Editing an antibody Fv against a DUF255 domain-containing protein

A lysine in a target loop marked the spot where the heavy and light chains of the starting antibody Fv converged. The target was a DUF255 domain-containing protein from Pedobacter frigiditerrae, possibly a single domain of it. Every structure and binding effect described here was predicted by computation, not measured.

Target sequence: MKYLLIVMLMISSLSSKAQKIYSFNQLDSLQNIEKKNIIVFVSASWCNYCKAMDETVFKEPAIIKLLDQQYYFVELNAEDQTPIVYQNHKFSFNPSLGFHEMAIILANKQKLTFPSIYILTNANEILYQHKGFIKATNLFKVLNNIKY

Starting design: VH: DVQLQESGPSLVKPSQTLSLTCSVTGDSISSGVWSWIRKFPGNRLEYMGYVNSDDETHYNPSLKSRISITRDTSKNQYYLDLNSVTTEDTATYYCANTYSFYWGQGTLVTVSA VL: DIVLTQSPATLSVTPGNSVSLSCRASQSIFTSLHWYQQKSHESPRLLIKAASTLASGIPSRFSGSGSGTDFTLSINSVETEDFGMYFCQQDFYLVDTFGGGTKLEIK

Binder residues carry the prefix H: (heavy) or L: (light), while target residues, such as that lysine, Lys109, carry none. Numbering is sequential along each chain. Each round edited the reference, meaning the best design so far, and edits were carried forward only where stated.

Round 1. H:E56K + L:F30H changed a CDR-H2 glutamate lying against Lys111 and a CDR-L1 phenylalanine nestled among Tyr86, Gln87, His89, Phe91 and Asn124. The prediction was sharply reduced binding, and the variant could not be placed reliably. Repulsion from Lys111 or a more polar ring in an aromatic patch could each have been responsible.

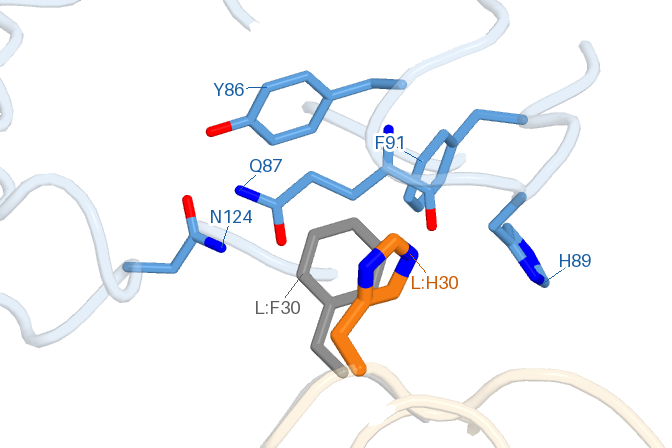
L:F30H overlaid on the reference pose, with the old side chain gray, the new one orange, and target Tyr86, Gln87, His89, Phe91 and Asn124 blue. These views use one predicted model apiece and draw its polar contacts as dashes; the text follows the consensus of the predictions, so the two can differ.

Round 2. H:N52E + L:F92L replaced a CDR-H2 asparagine hydrogen-bonded to the Lys109 backbone and a CDR-L3 ring resting on His89, Phe91 and Ile105. The computed result was a large loss relative to the reference. No dependable pose emerged, so a disrupted backbone bond and reduced aromatic packing both remained possible causes.

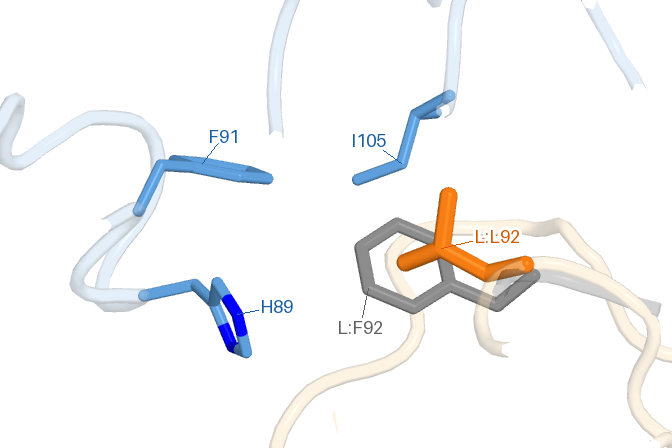
L:F92L overlaid on the reference pose, with His89, Phe91 and Ile105.

Round 3. H:V33Y enlarged a CDR-H1 valine that sat against Lys109. The variant was predicted to perform far worse than the reference. Its placement was uncertain, but tyrosine was probably too bulky for the space beside the lysine's loop.

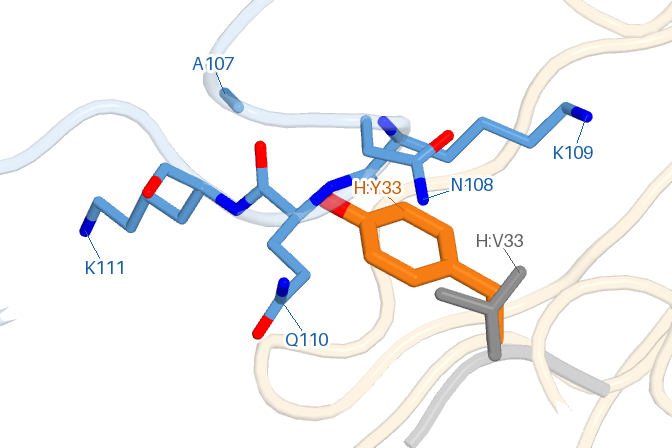
H:V33Y overlaid on the reference pose, with Ala107 through Lys111.

Round 4. H:N52S + L:F30R altered the asparagine holding the Lys109 backbone and the ring beside Tyr86, His89 and Phe91. Judged against the reference, the pair greatly diminished predicted binding and left no trustworthy pose. Serine may have been too short for the bond, or arginine ill suited to the aromatic patch.

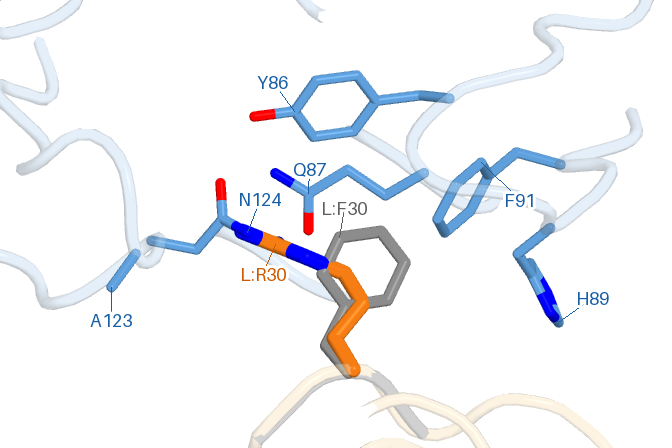
L:F30R overlaid on the reference pose, with Tyr86, His89, Phe91 and Asn124.

Round 5. H:Y50K put lysine in place of the CDR-H2 tyrosine flanking Lys109. The computed call was much weaker binding, without a settled pose. The edit likely removed a flat surface for the target lysine to lie on while bringing like charges together.

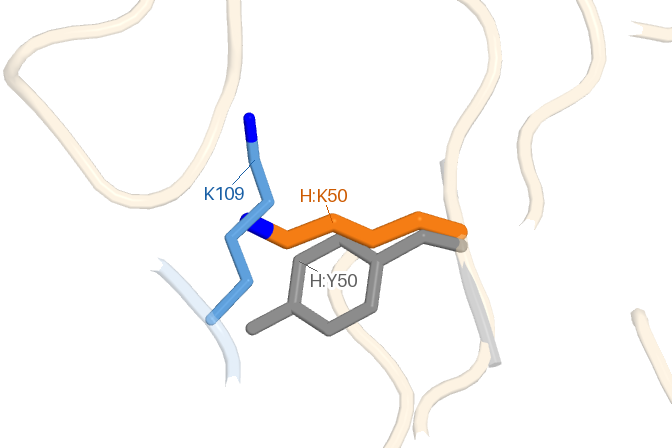
H:Y50K overlaid on the reference pose, with Lys109.

Round 6. H:Y99I removed a CDR-H3 tyrosine that hydrogen-bonded to Gln129. The predicted result was rough parity with the reference. Isoleucine only grazed Asn108, while H:Tyr47 gained a hydrogen bond to Lys109. The Gln129 bond was apparently dispensable, or its loss was offset.

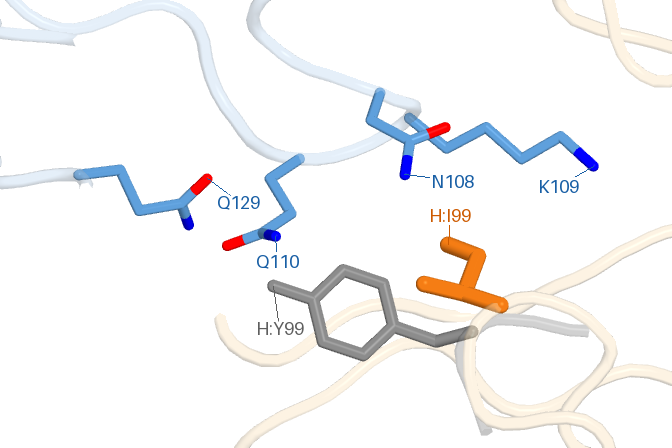
H:Y99I with Asn108, Lys109, Gln110 and Gln129.

Round 7. H:N52Y + L:Y93V exchanged the partner of the Lys109 backbone and a CDR-L3 tyrosine that hydrogen-bonded to Asn94 and covered the helical residues Glu101, Ile104 and Ile105. As modelled, the variant performed far worse than the reference and had no reliable placement. Crowding at the loop and lost helix coverage were both plausible, but could not be separated.

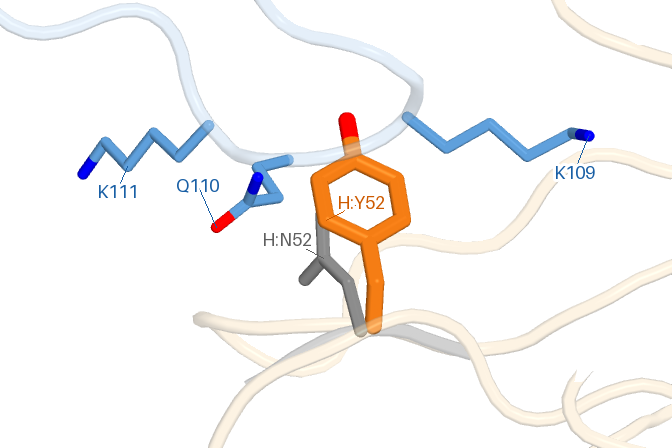
H:N52Y overlaid on the reference pose, with Lys109, Gln110 and Lys111.

Round 8. L:D96Y replaced the CDR-L3 aspartate that formed a salt bridge with Lys109. Compared with the reference, predicted binding fell steeply, and the pose was uncertain. Losing the lysine's charge partner was the likely reason, perhaps compounded by bulk.

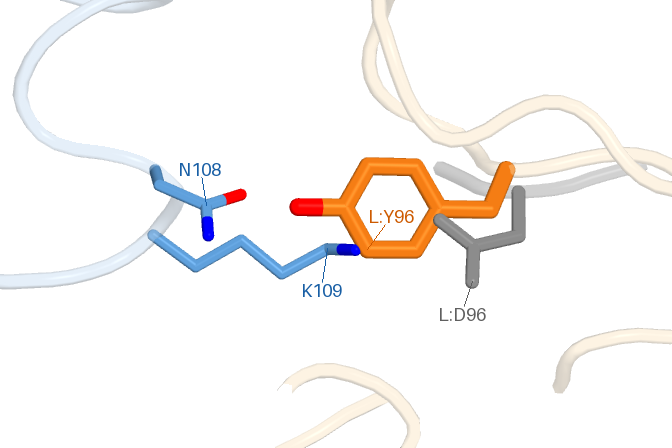
L:D96Y overlaid on the reference pose, with Asn108 and Lys109.

Round 9. H:H58Y + H:Y99N changed a CDR-H2 histidine without lasting target contact and the tyrosine bonded to Gln129. The prediction was enhanced binding, and both edits entered the reference. H:Tyr58 likewise made no persistent contact, and H:Asn99 merely brushed Asn108 and Gln110. These contacts did not explain the gain, and neither edit could be credited alone.

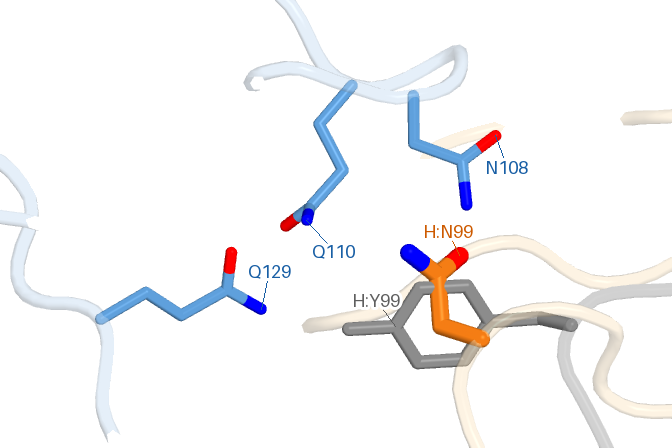
H:Y99N with Asn108, Gln110 and Gln129.

Round 10. H:Y50F took the hydroxyl off the ring flanking Lys109. The computed result was a loss relative to the reference. Phenylalanine still lay against Lys109, H:Tyr47 gained a hydrogen bond to that lysine, and L:Phe92 reached Glu101. The hydroxyl seemed to matter, although the contacts did not show why.

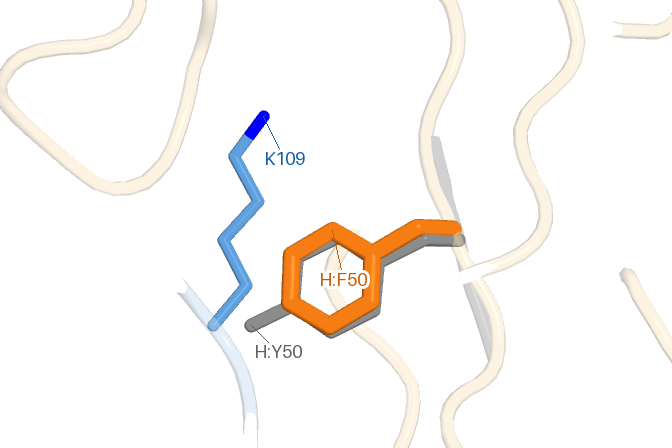
H:Y50F with Lys109.

Round 11. L:T53K placed lysine where a CDR-L2 threonine touched Glu125. The variant was predicted to perform about on par with the reference. L:Lys53 formed a salt bridge with Glu125, L:Gln27 met His89, and L:Leu94 met Leu97 and Ile104. However, L:Ser28 and L:Phe30 let go of His89, and H:Asp54 lost a salt bridge to Lys131, so gains and losses may have cancelled.

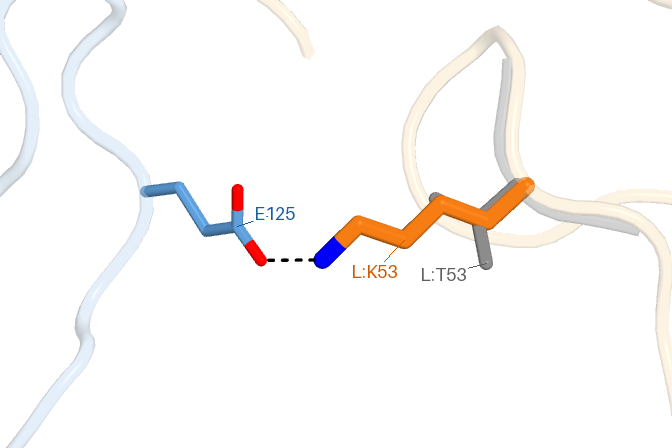
L:T53K with Glu125, the earlier binder overlaid on the variant's pose.

Round 12. L:K49R + L:S52A altered a framework lysine that both packed against and charge-paired with Glu125, and a CDR-L2 serine that skimmed Ala123. Judged against the reference, the pair diminished predicted binding. Arginine kept the salt bridge without the packing, and alanine made no consistent contact. Preserving charge was apparently not enough, though either edit could have caused the loss.

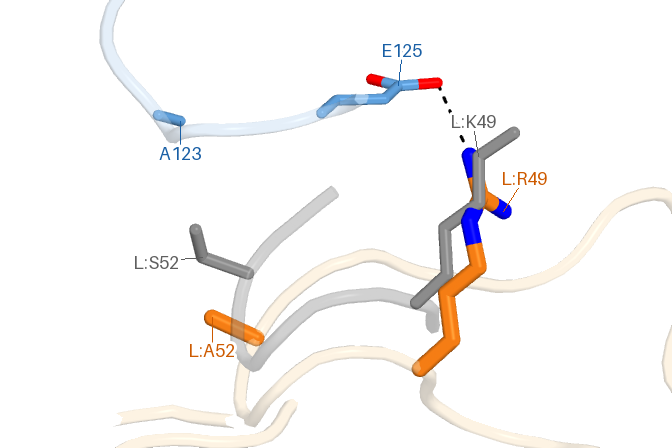
L:K49R + L:S52A with Ala123 and Glu125.

Round 13. H:G32D + L:F92V changed a CDR-H1 glycine lightly touching Gln110 and the ring on His89 and Ile105. The computed call was reduced binding. Aspartate only grazed Gln110, and valine scarcely reached Ile105. H:Tyr47, H:Ser53 and H:Tyr58 gained contacts, while H:Asp54, L:Ser28 and L:Phe30 lost some. Valine probably left the ring's space underfilled, but its effect was not isolated.

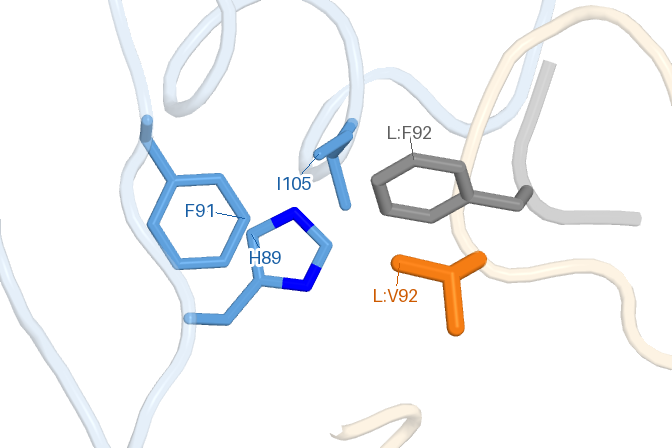
L:F92V with His89, Phe91 and Ile105.

Round 14. L:D96A trimmed the aspartate paired with Lys109 to a methyl side chain. The predicted result was a large loss relative to the reference. Alanine made no stable contact, L:Tyr93 lost its bond to Asn94, and L:Lys49 lost its packing against Glu125. Since small and large replacements both fared badly, the missing carboxylate was the likeliest common cause.

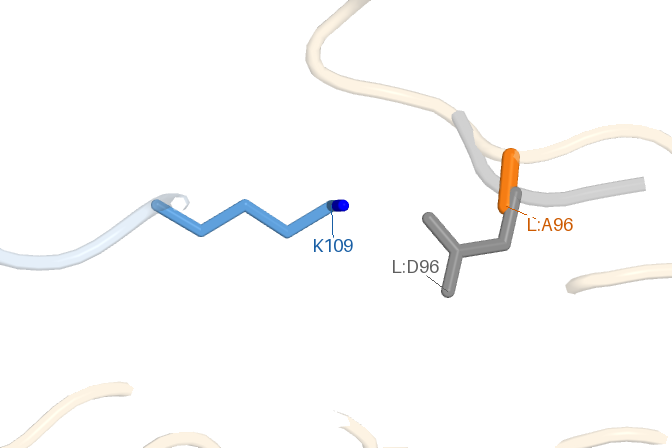
L:D96A with Lys109.

Round 15. H:S53D put aspartate where a CDR-H2 serine just reached Lys131. The variant was predicted to perform better than the reference and replaced it. H:Asp53 formed a salt bridge with Lys131, hydrogen-bonded to the Lys111 backbone and lay against Gln110. H:Asp54 switched its salt bridge from Lys131 to Lys111, against which H:Glu56 no longer packed, while H:Asn99 and L:Asp91 gained hydrogen bonds to Asn108. Giving each of these lysines its own acidic partner probably helped.

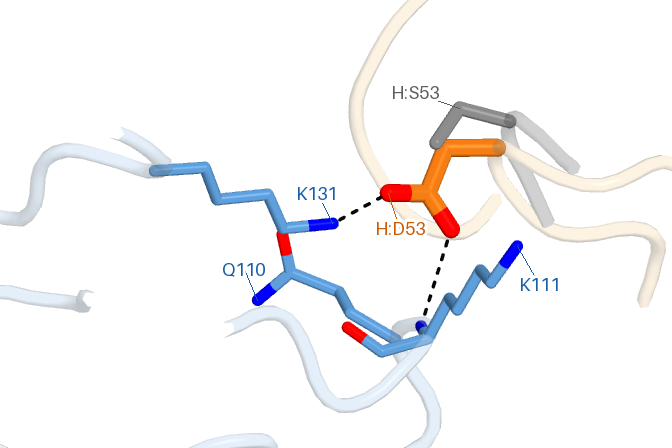
H:S53D with Gln110, Lys111 and Lys131.

Round 16. L:F30Y + L:Y93T added a hydroxyl to the ring in the Tyr86 patch and shortened the tyrosine spanning Asn94 and the helix. Compared with the reference, predicted binding declined. L:Tyr30 kept the aromatic contacts and hydrogen-bonded to Asn124, but L:Thr93 only brushed Lys109. H:Tyr47 and H:Glu56 gained contacts, while H:Asp53, L:Thr31 and L:Thr53 lost some. Uncovering the helix was a plausible cause, although the added hydroxyl could have contributed.

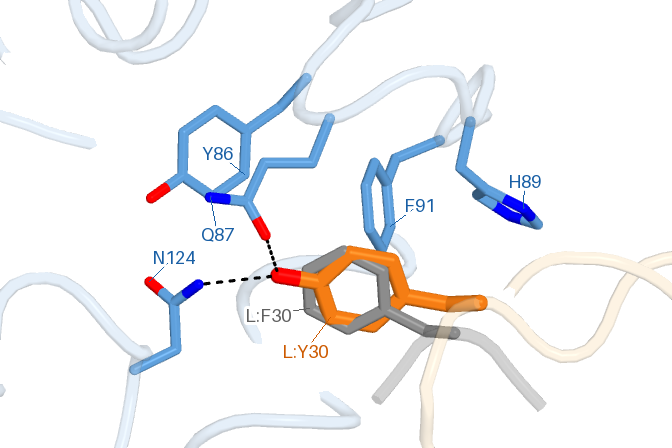
L:F30Y with Tyr86, Gln87, His89, Phe91 and Asn124.

The best design overall came from round 15 and carried H:S53D + H:H58Y + H:Y99N. It was predicted to bind far better than the starting design, with a confidently modelled interface.

Final design: VH: DVQLQESGPSLVKPSQTLSLTCSVTGDSISSGVWSWIRKFPGNRLEYMGYVNDDDETYYNPSLKSRISITRDTSKNQYYLDLNSVTTEDTATYYCANTNSFYWGQGTLVTVSA VL: DIVLTQSPATLSVTPGNSVSLSCRASQSIFTSLHWYQQKSHESPRLLIKAASTLASGIPSRFSGSGSGTDFTLSINSVETEDFGMYFCQQDFYLVDTFGGGTKLEIK

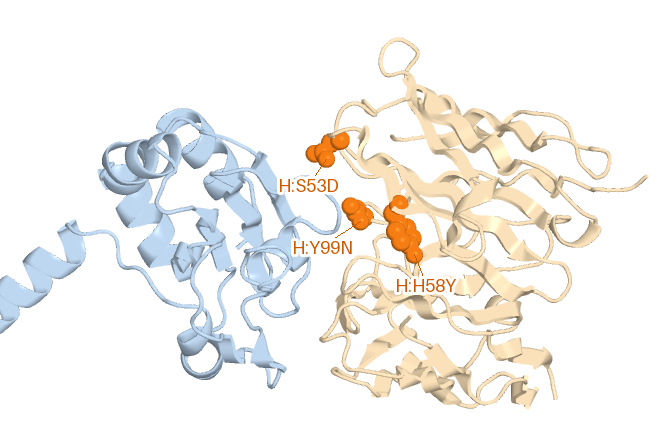
The whole final complex, with the target pale blue, the binder pale orange and side chains that differ from the start as orange spheres.

The predictions favored a closely fitted enclosure for Lys109: a carboxylate at L:96, tyrosine with its hydroxyl at H:50, and compact valine at H:33. Nearby, they favored aspartate at H:53 facing Lys131, with H:Asp54 facing Lys111. Position H:99 tolerated smaller side chains, and an extra salt bridge from L:53 brought no net gain.

On the weaker evidence of paired edits, they also favored keeping H:Asn52 on the Lys109 backbone, L:Lys49 against Glu125, and the rings of L:Phe30, L:Phe92 and L:Tyr93 across the aromatic patch and helix. The changes to avoid, by these predictions, were shrinking the CDR-L3 rings, adding bulk at H:33, placing positive charge beside Lys109, and removing that lysine's acidic partner.